# Side-chain substitutions in a minibinder against a fructose PTS IIA domain

The target was the bacterial PTS system fructose subfamily IIA component domain protein: MKITELLADDSILLGLKAETKEEVWGTLAHGFQEIGAVHNVEQYLADVAIRETKGTTGVGFGVAIPHAKSEGVTRPALAMARLEKGIDVQSLDGSQADLFFLIAAPIQGEDIHLHALSKLARLLIHGSFLESLRSAKTPAEVKSAIEAHEN

The starting design was a 65-residue minibinder: QSVEERARRRLRRAARFARRFYAIIEDEAGGNPELRRRLIREFFEEYNESMRRMVAKIRREAAAQ

Computed backbone of the complex, before any changes:
Amino acid sequence: MKITELLADDSILLGLKAETKEEVWGTLAHGFQEIGAVHNVEQYLADVAIRETKGTTGVGFGVAIPHAKSEGVTRPALAMARLEKGIDVQSLDGSQADLFFLIAAPIQGEDIHLHALSKLARLLIHGSFLESLRSAKTPAEVKSAIEAHEN
Amino acid sequence: QSVEERARRRLRRAARFARRFYAIIEDEAGGNPELRRRLIREFFEEYNESMRRMVAKIRREAAAQ
Repeated sequence: MKITELLADDSILLGLKAETKEEVWGTLAHGFQEIGAVHNVEQYLADVAIRETKGTTGVGFGVAIPHAKSEGVTRPALAMARLEKGIDVQSLDGSQADLFFLIAAPIQGEDIHLHALSKLARLLIHGSFLESLRSAKTPAEVKSAIEAHEN
Repeated sequence: QSVEERARRRLRRAARFARRFYAIIEDEAGGNPELRRRLIREFFEEYNESMRRMVAKIRREAAAQ
């Protein structure tokens, strides 16, 4: 599975202003509703919040990967935000997050969110990938960076 | 900072990342041990390669000063 197939251009926000992780989740999840991937954004956001209570999805290097399976999700989707200023997501390495990857998955079906999480984790360990994401100027450049590092 | 000190800090950050990822997969893949095992193997194969490259880069940077 290619994670770029889950990532619509309209779901890539470069230069987002937000003060809390919940604001970022809301902005990205609303975008999922606009493209039809999420039909109940309120329920999906509640499920993201519940998942976050089990342990931070701030994985370090300035990155957070909030995610949930939810009855409010119609089809799998991925969104990315790059913030103008990093915010606290309680990462173990002490970094503030300026890169967010929000993952939505339906309750039934394959564990697409686990495959997306795994693919992202394998990309995020590369400093060159992070540098590419932080310098990208368009959604197309983001997708090109993912594809260049995916293989 | 010494080569060793930089390497230790970068390795600690990477280890925290790997621990977070492992915990997330363990929480999410509880009912599918085959998937959990495959995803963990795929991640650590790339993690180990990335750690080797990180150490090599730090040593080259130290040698160039």

The target site combined a loop carrying V59, F61 and I65 with a helical surface running from D111 through L114, L117 and A121 to I125. Charged and polar target residues, including R51, K54, H67, K69 and R122, bordered this largely hydrophobic patch. The binder faced it with two helices joined by a loop.

All structures and outcomes here were computed, and none was measured at the bench. Each round began from the parent sequence, the best design up to that point.

## The first helix and the target's V59–F61 loop

Round 1 changed A to E at position 14, and predicted binding was much weaker. The binder's alanine had only grazed target F61. Glutamate packed against that ring, while binder R13 and R16 lost their contacts with target D93. A carboxylate was probably costly on so nonpolar a surface.

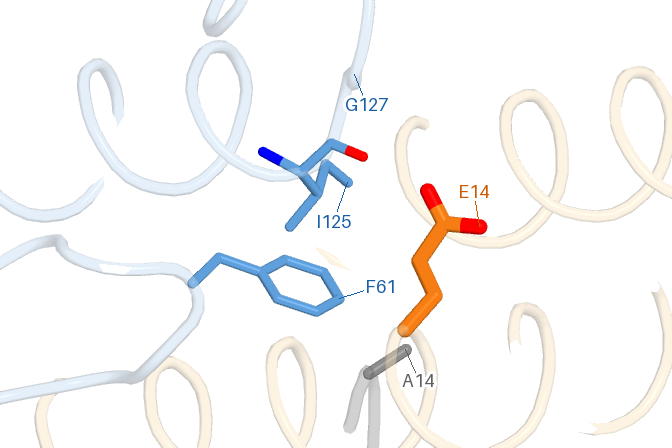
A to E at position 14, with the old side chain in gray, the new one in orange, and target F61, I125 and G127 in blue. Dashes in these pictures mark polar contacts in a single prediction; the text goes by what most predictions agree on, which may be fewer bonds.

In round 2, F to L at position 21 was computed to be favorable. Phenylalanine had rested on target S118 and A121, whereas leucine kept A121 and reached V59 and L124. Binder I24 also gained target I65. The smaller, branched side chain apparently fitted better between the target's loop and helix, and this design became the parent sequence.

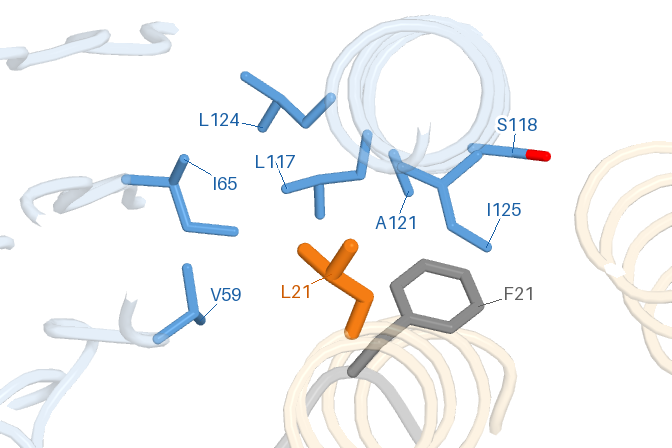
F to L at position 21, among target V59, S118, A121 and L124.

## Around the binder's loop

Round 3, A to L at position 29, was inferior by the score. Both side chains lay against target L114, so the added bulk found no new partner. Binder Y47 lost target I125, but the contacts offered no clear explanation.

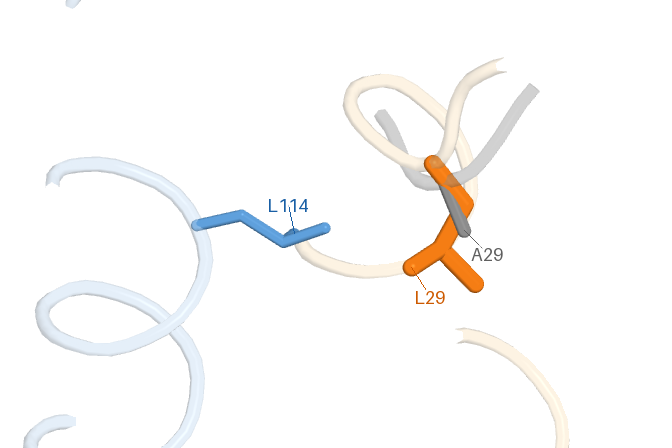
A to L at position 29, beside target L114.

Round 4 combined I to A at position 24 with L to V at position 35, and was predicted to be severely damaging. Binder I24 had covered target I65 and L117, and binder L35, in the second helix, had covered target L114 and H115. With both shortened, the binder could not be placed reliably. Lost hydrophobic packing was a plausible cause, though neither substitution could be blamed alone.

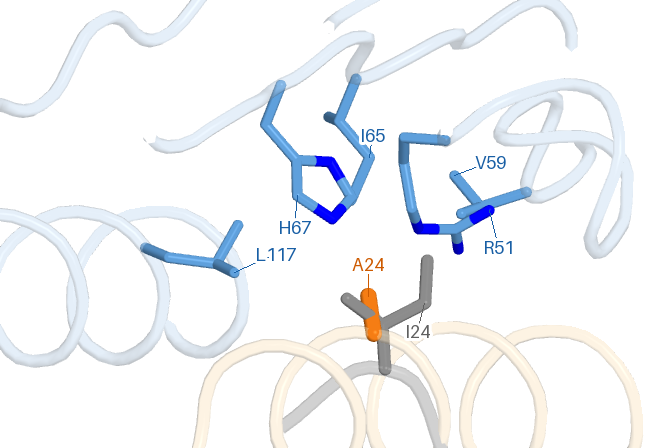
I to A at position 24, with target V59, I65, H67 and L117.

## The two helices across the hydrophobic patch

In round 5, F to L at position 17 was expected to reduce affinity sharply. The binder's ring had spanned target V59, G60, F61 and L124. Leucine kept V59 and F61 and added I125, but gave up G60 and L124. Hydrophobicity alone seemed insufficient at this first-helix position.

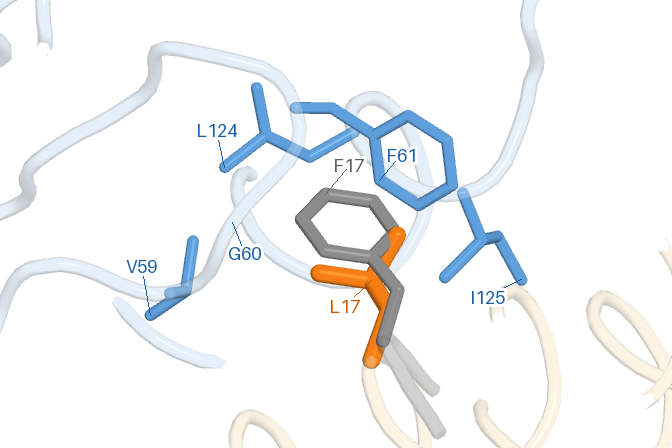
F to L at position 17, against target V59, G60, F61, L124 and I125.

Round 6 made three substitutions: F to Y at position 17, R to N at position 38 and E to W at position 46. Predicted binding was far weaker. Tyrosine kept the old ring's contacts, adding target I125 and a hydrogen bond to the backbone of target L124. Asparagine lost the arginine's marginal contact with target H115. Tryptophan retained only target I125, giving up the glutamate's salt bridge to target R122 and hydrogen bond to target H126. Those second-helix losses may have outweighed any gain.

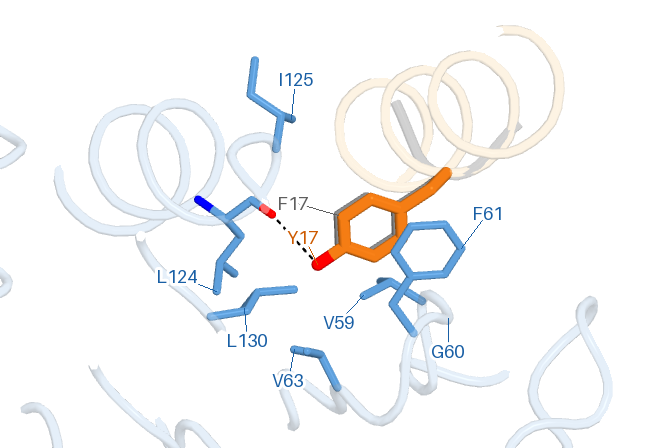
F to Y at position 17, with target V59, F61, L124 and I125.

Round 7 changed I to R at position 24 and was computed to be unfavorable. Arginine packed against target V59 and L117 and hydrogen-bonded to the backbone of target T56, but it lost target I65 and brought its charge close to target R51. Repulsion and poorer hydrophobic fit probably cost more than the hydrogen bond returned.

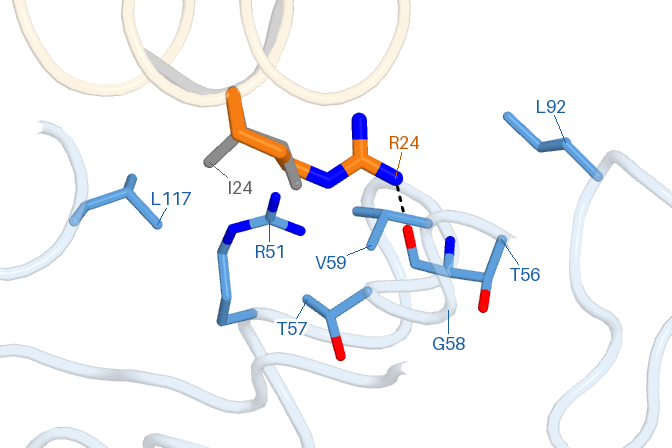
I to R at position 24, near target R51, T56, V59 and L117.

## The second helix at target R122 and H126

Round 8, E to M at position 46, was predicted to be highly damaging. Methionine still lay along target R122, but it could not form the salt bridge and no longer engaged target I125 or H126. Binder E42 and Y47 lost packing too. This edge of the site appeared to prefer a polar partner.

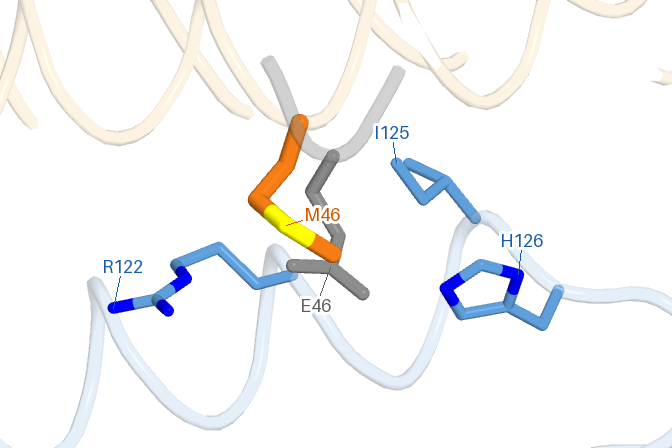
E to M at position 46, facing target R122, I125 and H126.

Predicted binding was also weaker in round 9, with E to R at position 46. Arginine found a hydrogen bond to the backbone of target H149, but placed a positive charge beside target R122. It fared less badly than methionine, so charge alone could not explain the ordering; the new hydrogen bond may have partly compensated.

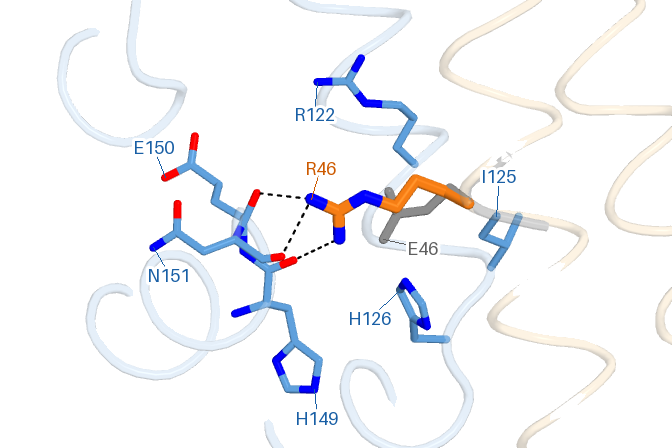
E to R at position 46, with target R122, H126 and H149.

## The binder's loop at target H67

In round 10, E to L at position 28 was expected to reduce affinity. Glutamate had made a salt bridge with target R51 and a hydrogen bond to target H67. Leucine packed against target H67 and I103 but could make neither polar interaction, apparently a poor exchange at this basic rim.

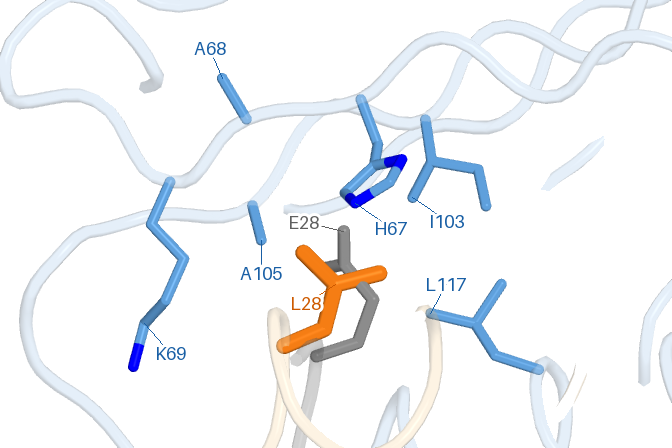
E to L at position 28, with the old binder laid onto the new pose near target H67, K69 and I103.

## The helical faces around target F61 and I125

Round 11 brought together A to L at position 14, F to Y at position 17 and R to K at position 38. The set was predicted to be advantageous and entered the parent sequence. Leucine only brushed target F61 and I125, and lysine made no lasting contact. Tyrosine again added target I125 and the hydrogen bond to the target L124 backbone, making it a plausible contributor, although its effect was not isolated. Unlike in round 6, the binder retained E46, albeit without its salt bridge in this model.

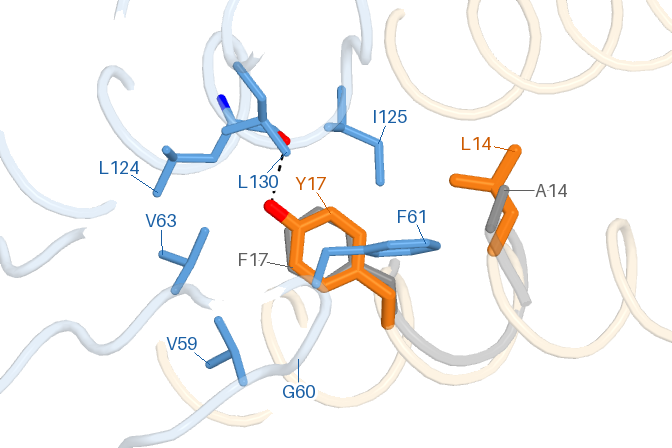
F to Y at position 17 and A to L at position 14, with target V59, F61, L124 and I125.

Round 12 changed Y to S at position 17 and was predicted to be tolerated, with no clear gain, so tyrosine stayed. Serine lost target G60, L124 and I125, but kept F61 and hydrogen-bonded to the backbone of V59. Binder L14 meanwhile settled onto target F61 and I125. A backbone hydrogen bond and help from a larger neighbor, both missing in round 5, may have made up for the ring.

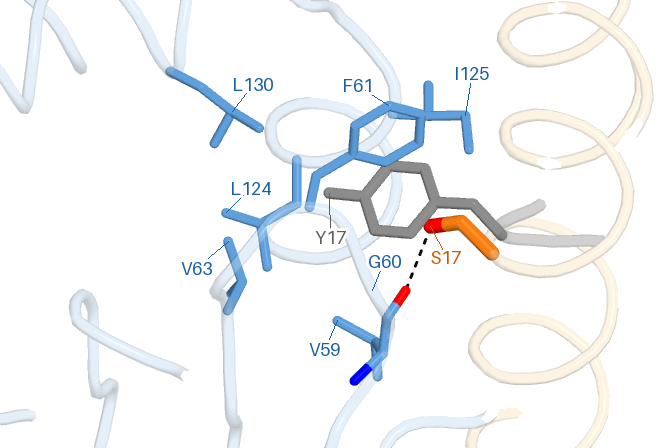
Y to S at position 17, beside target V59, G60, F61 and L124.

Round 13 paired A to F at position 18 with L to E at position 35 and was far inferior by the score. Phenylalanine made fuller contact with target I125 than alanine had, but binder L21 and Y47 lost that residue. Glutamate exchanged the leucine's contact with target H115 for L114 and sat near the like charge of target D111. Crowding, repulsion or both could have been responsible.

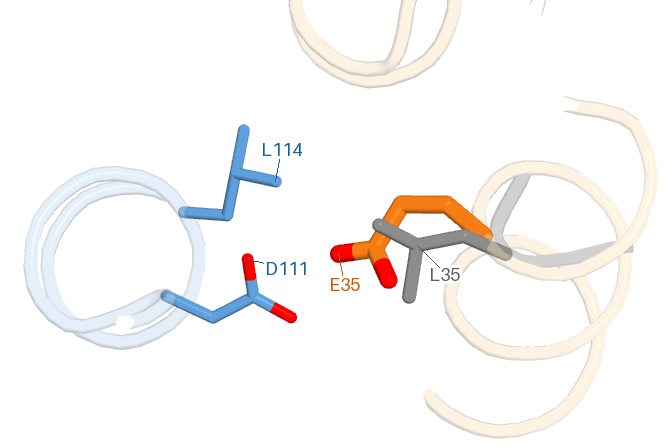
L to E at position 35, with the old binder superposed on the new pose near target D111 and L114.

## The binder's loop and second helix

Round 14 changed E to H at position 28, F to P at position 43 and R to K at position 53, a combination computed to be unfavorable. Histidine packed against target H67, I103 and L117 without the glutamate's hydrogen bond. Proline gave up the phenylalanine's hold on target A121 and I125, and lysine lost faint contacts with target H126 and S128. Proline may also have disturbed the second helix, but the effects could not be separated.

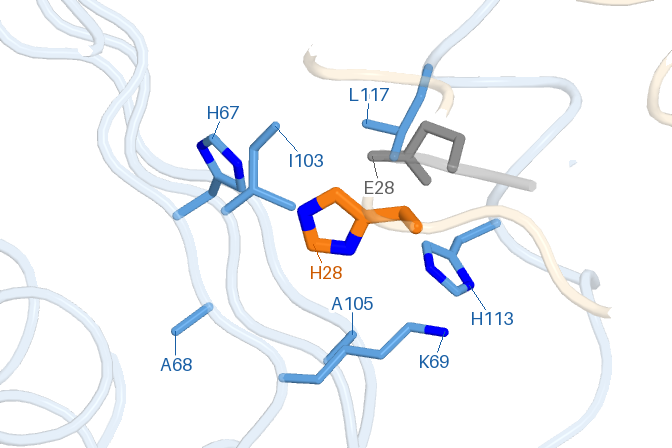
E to H at position 28, with the old binder overlaid on the new pose near target H67, I103 and L117.

Round 15 changed A to E at position 29 and S to A at position 50. The pair was expected to enhance affinity and was carried forward. Where binder A29 had barely reached target L114, glutamate formed a salt bridge with target K54 and, through its backbone, a hydrogen bond to target K69. Binder E28 also paired with that K69. Binder A50 kept the serine's packing on target I125 without its hydrogen bond. Better charge pairing was a reasonable explanation, though neither substitution was tested alone.

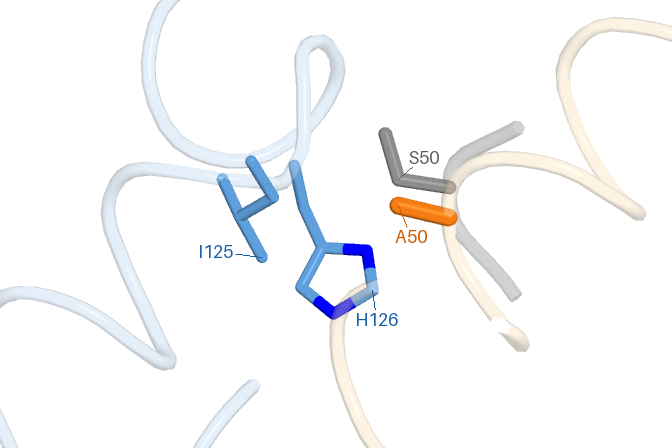
S to A at position 50, next to target I125 and H126.

## The first helix over target V59

With L to A at position 21 in round 16, predicted binding became much weaker. Leucine had bridged target V59, A121, L124 and I125, while alanine scarcely reached A121. Binder Y17 also shifted its hydrogen bond from the backbone of target L124 to that of A121. The truncation probably left a cavity in the middle of the interface.

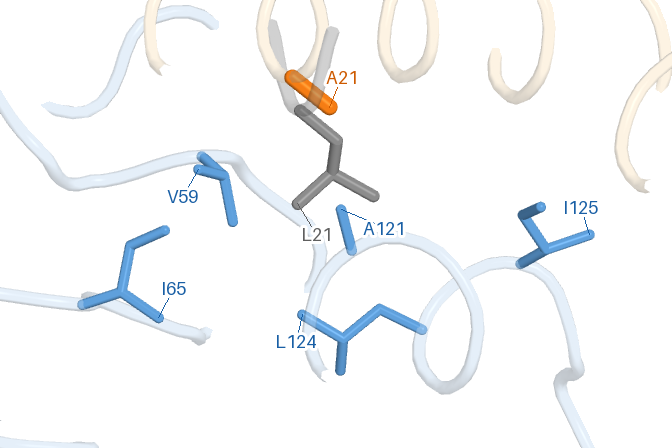
L to A at position 21, among target V59, A121, L124 and I125.

Round 17, R to A at position 20, left predicted binding essentially unchanged, and the parent sequence was kept. Alanine retained target V59 but lost L92, while binder R13 regained its salt bridge with target D93. The long side chain at position 20 seemed dispensable.

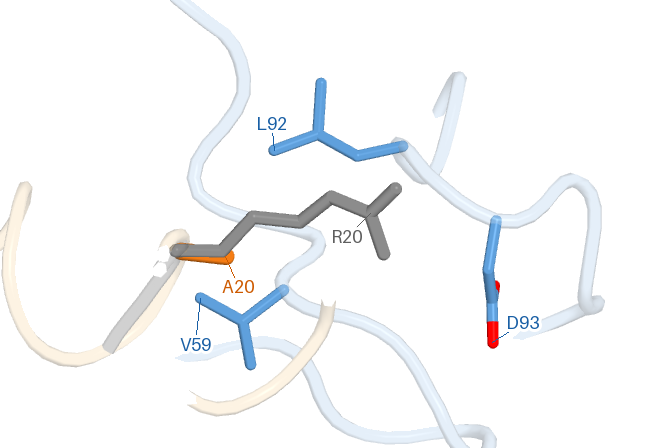
R to A at position 20, near target V59, L92 and D93.

## The flanks at target L114, D111 and F61

Round 18 combined A to L at position 18, R to Q at position 36 and L to Q at position 39, and was computed to be strongly unfavorable. Binder A18 had lain at the edge of target I125, binder R36 on target L114, and binder L39 across target L114, H115 and S118. The variant gave no reliable pose, so new contacts could not be assigned. A polar amide replacing the well-packed leucine was one possible cause.

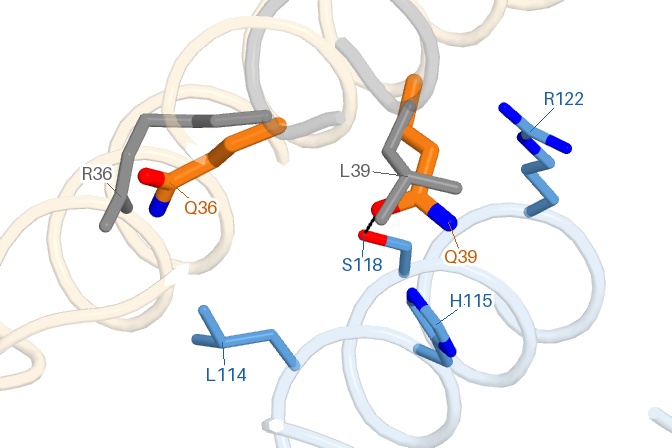
L to Q at position 39 and R to Q at position 36, with target L114, H115 and S118.

In round 19, R to D at position 13 with N to R at position 32 was level by the score and was not adopted. Aspartate touched target F61 as arginine had. In the binder's loop, R32 preserved the backbone hydrogen bond to target D111 and added a salt bridge to it. That bridge may have been worth little, or the two substitutions may have offset each other.

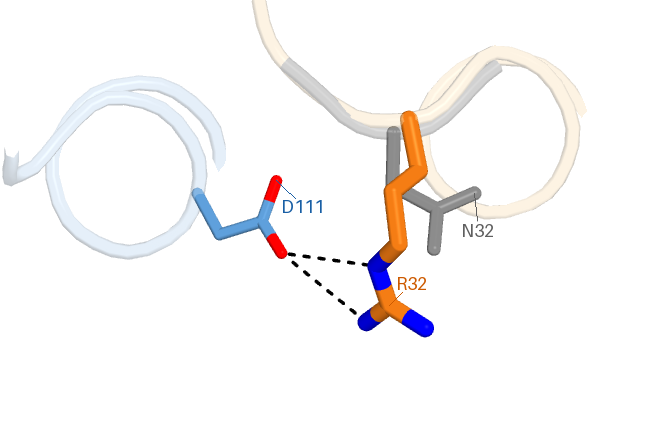
N to R at position 32, beside target D111.

## The whole interface

The best design came from round 15, and its predicted binding was far stronger than that of the start: QSVEERARRRLRRLARYARRLYAIIEDEEGGNPELRRKLIREFFEEYNEAMRRMVAKIRREAAAQ

Its interface was modelled with confidence, and its new residues were L14, Y17, L21, E29, K38 and A50.

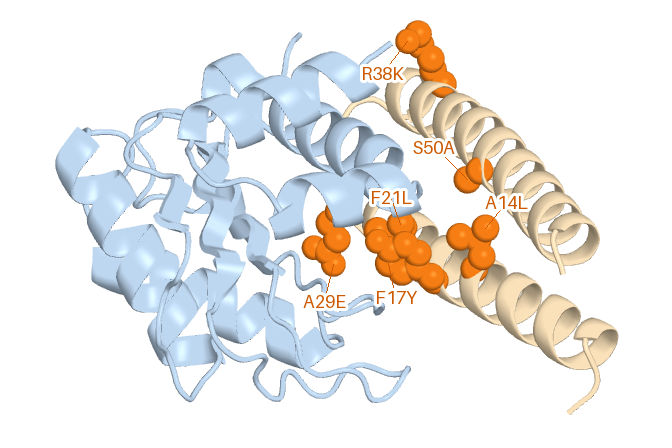
The final complex, with the target in pale blue, the binder in pale orange and the side chains that differ from the start as orange spheres.

The predictions favored a hydrophobic center built on binder L21 and I24, covering target V59, I65, L117, A121 and L124. Leucine suited position 21 better than either phenylalanine or alanine. Binder position 17 did well with a side chain that hydrogen-bonded to the target backbone, either tyrosine or serine alongside binder L14, and poorly with leucine. On the second helix, binder L35, L39 and F43 extended the nonpolar contact, although they were only altered in combinations.

At the rim, the predictions favored glutamates facing the target's basic groups: binder E46 at target R122 and H126, binder E28 at target H67 and K69, and probably binder E29 at target K54. Binder positions 13, 20 and 32 appeared more permissive. The computed outcomes argued against shrinking the central leucine, putting a carboxylate at position 14, putting leucine at position 29, replacing the rim glutamates with hydrophobic residues, or bringing like charges near target R51, R122 and possibly D111.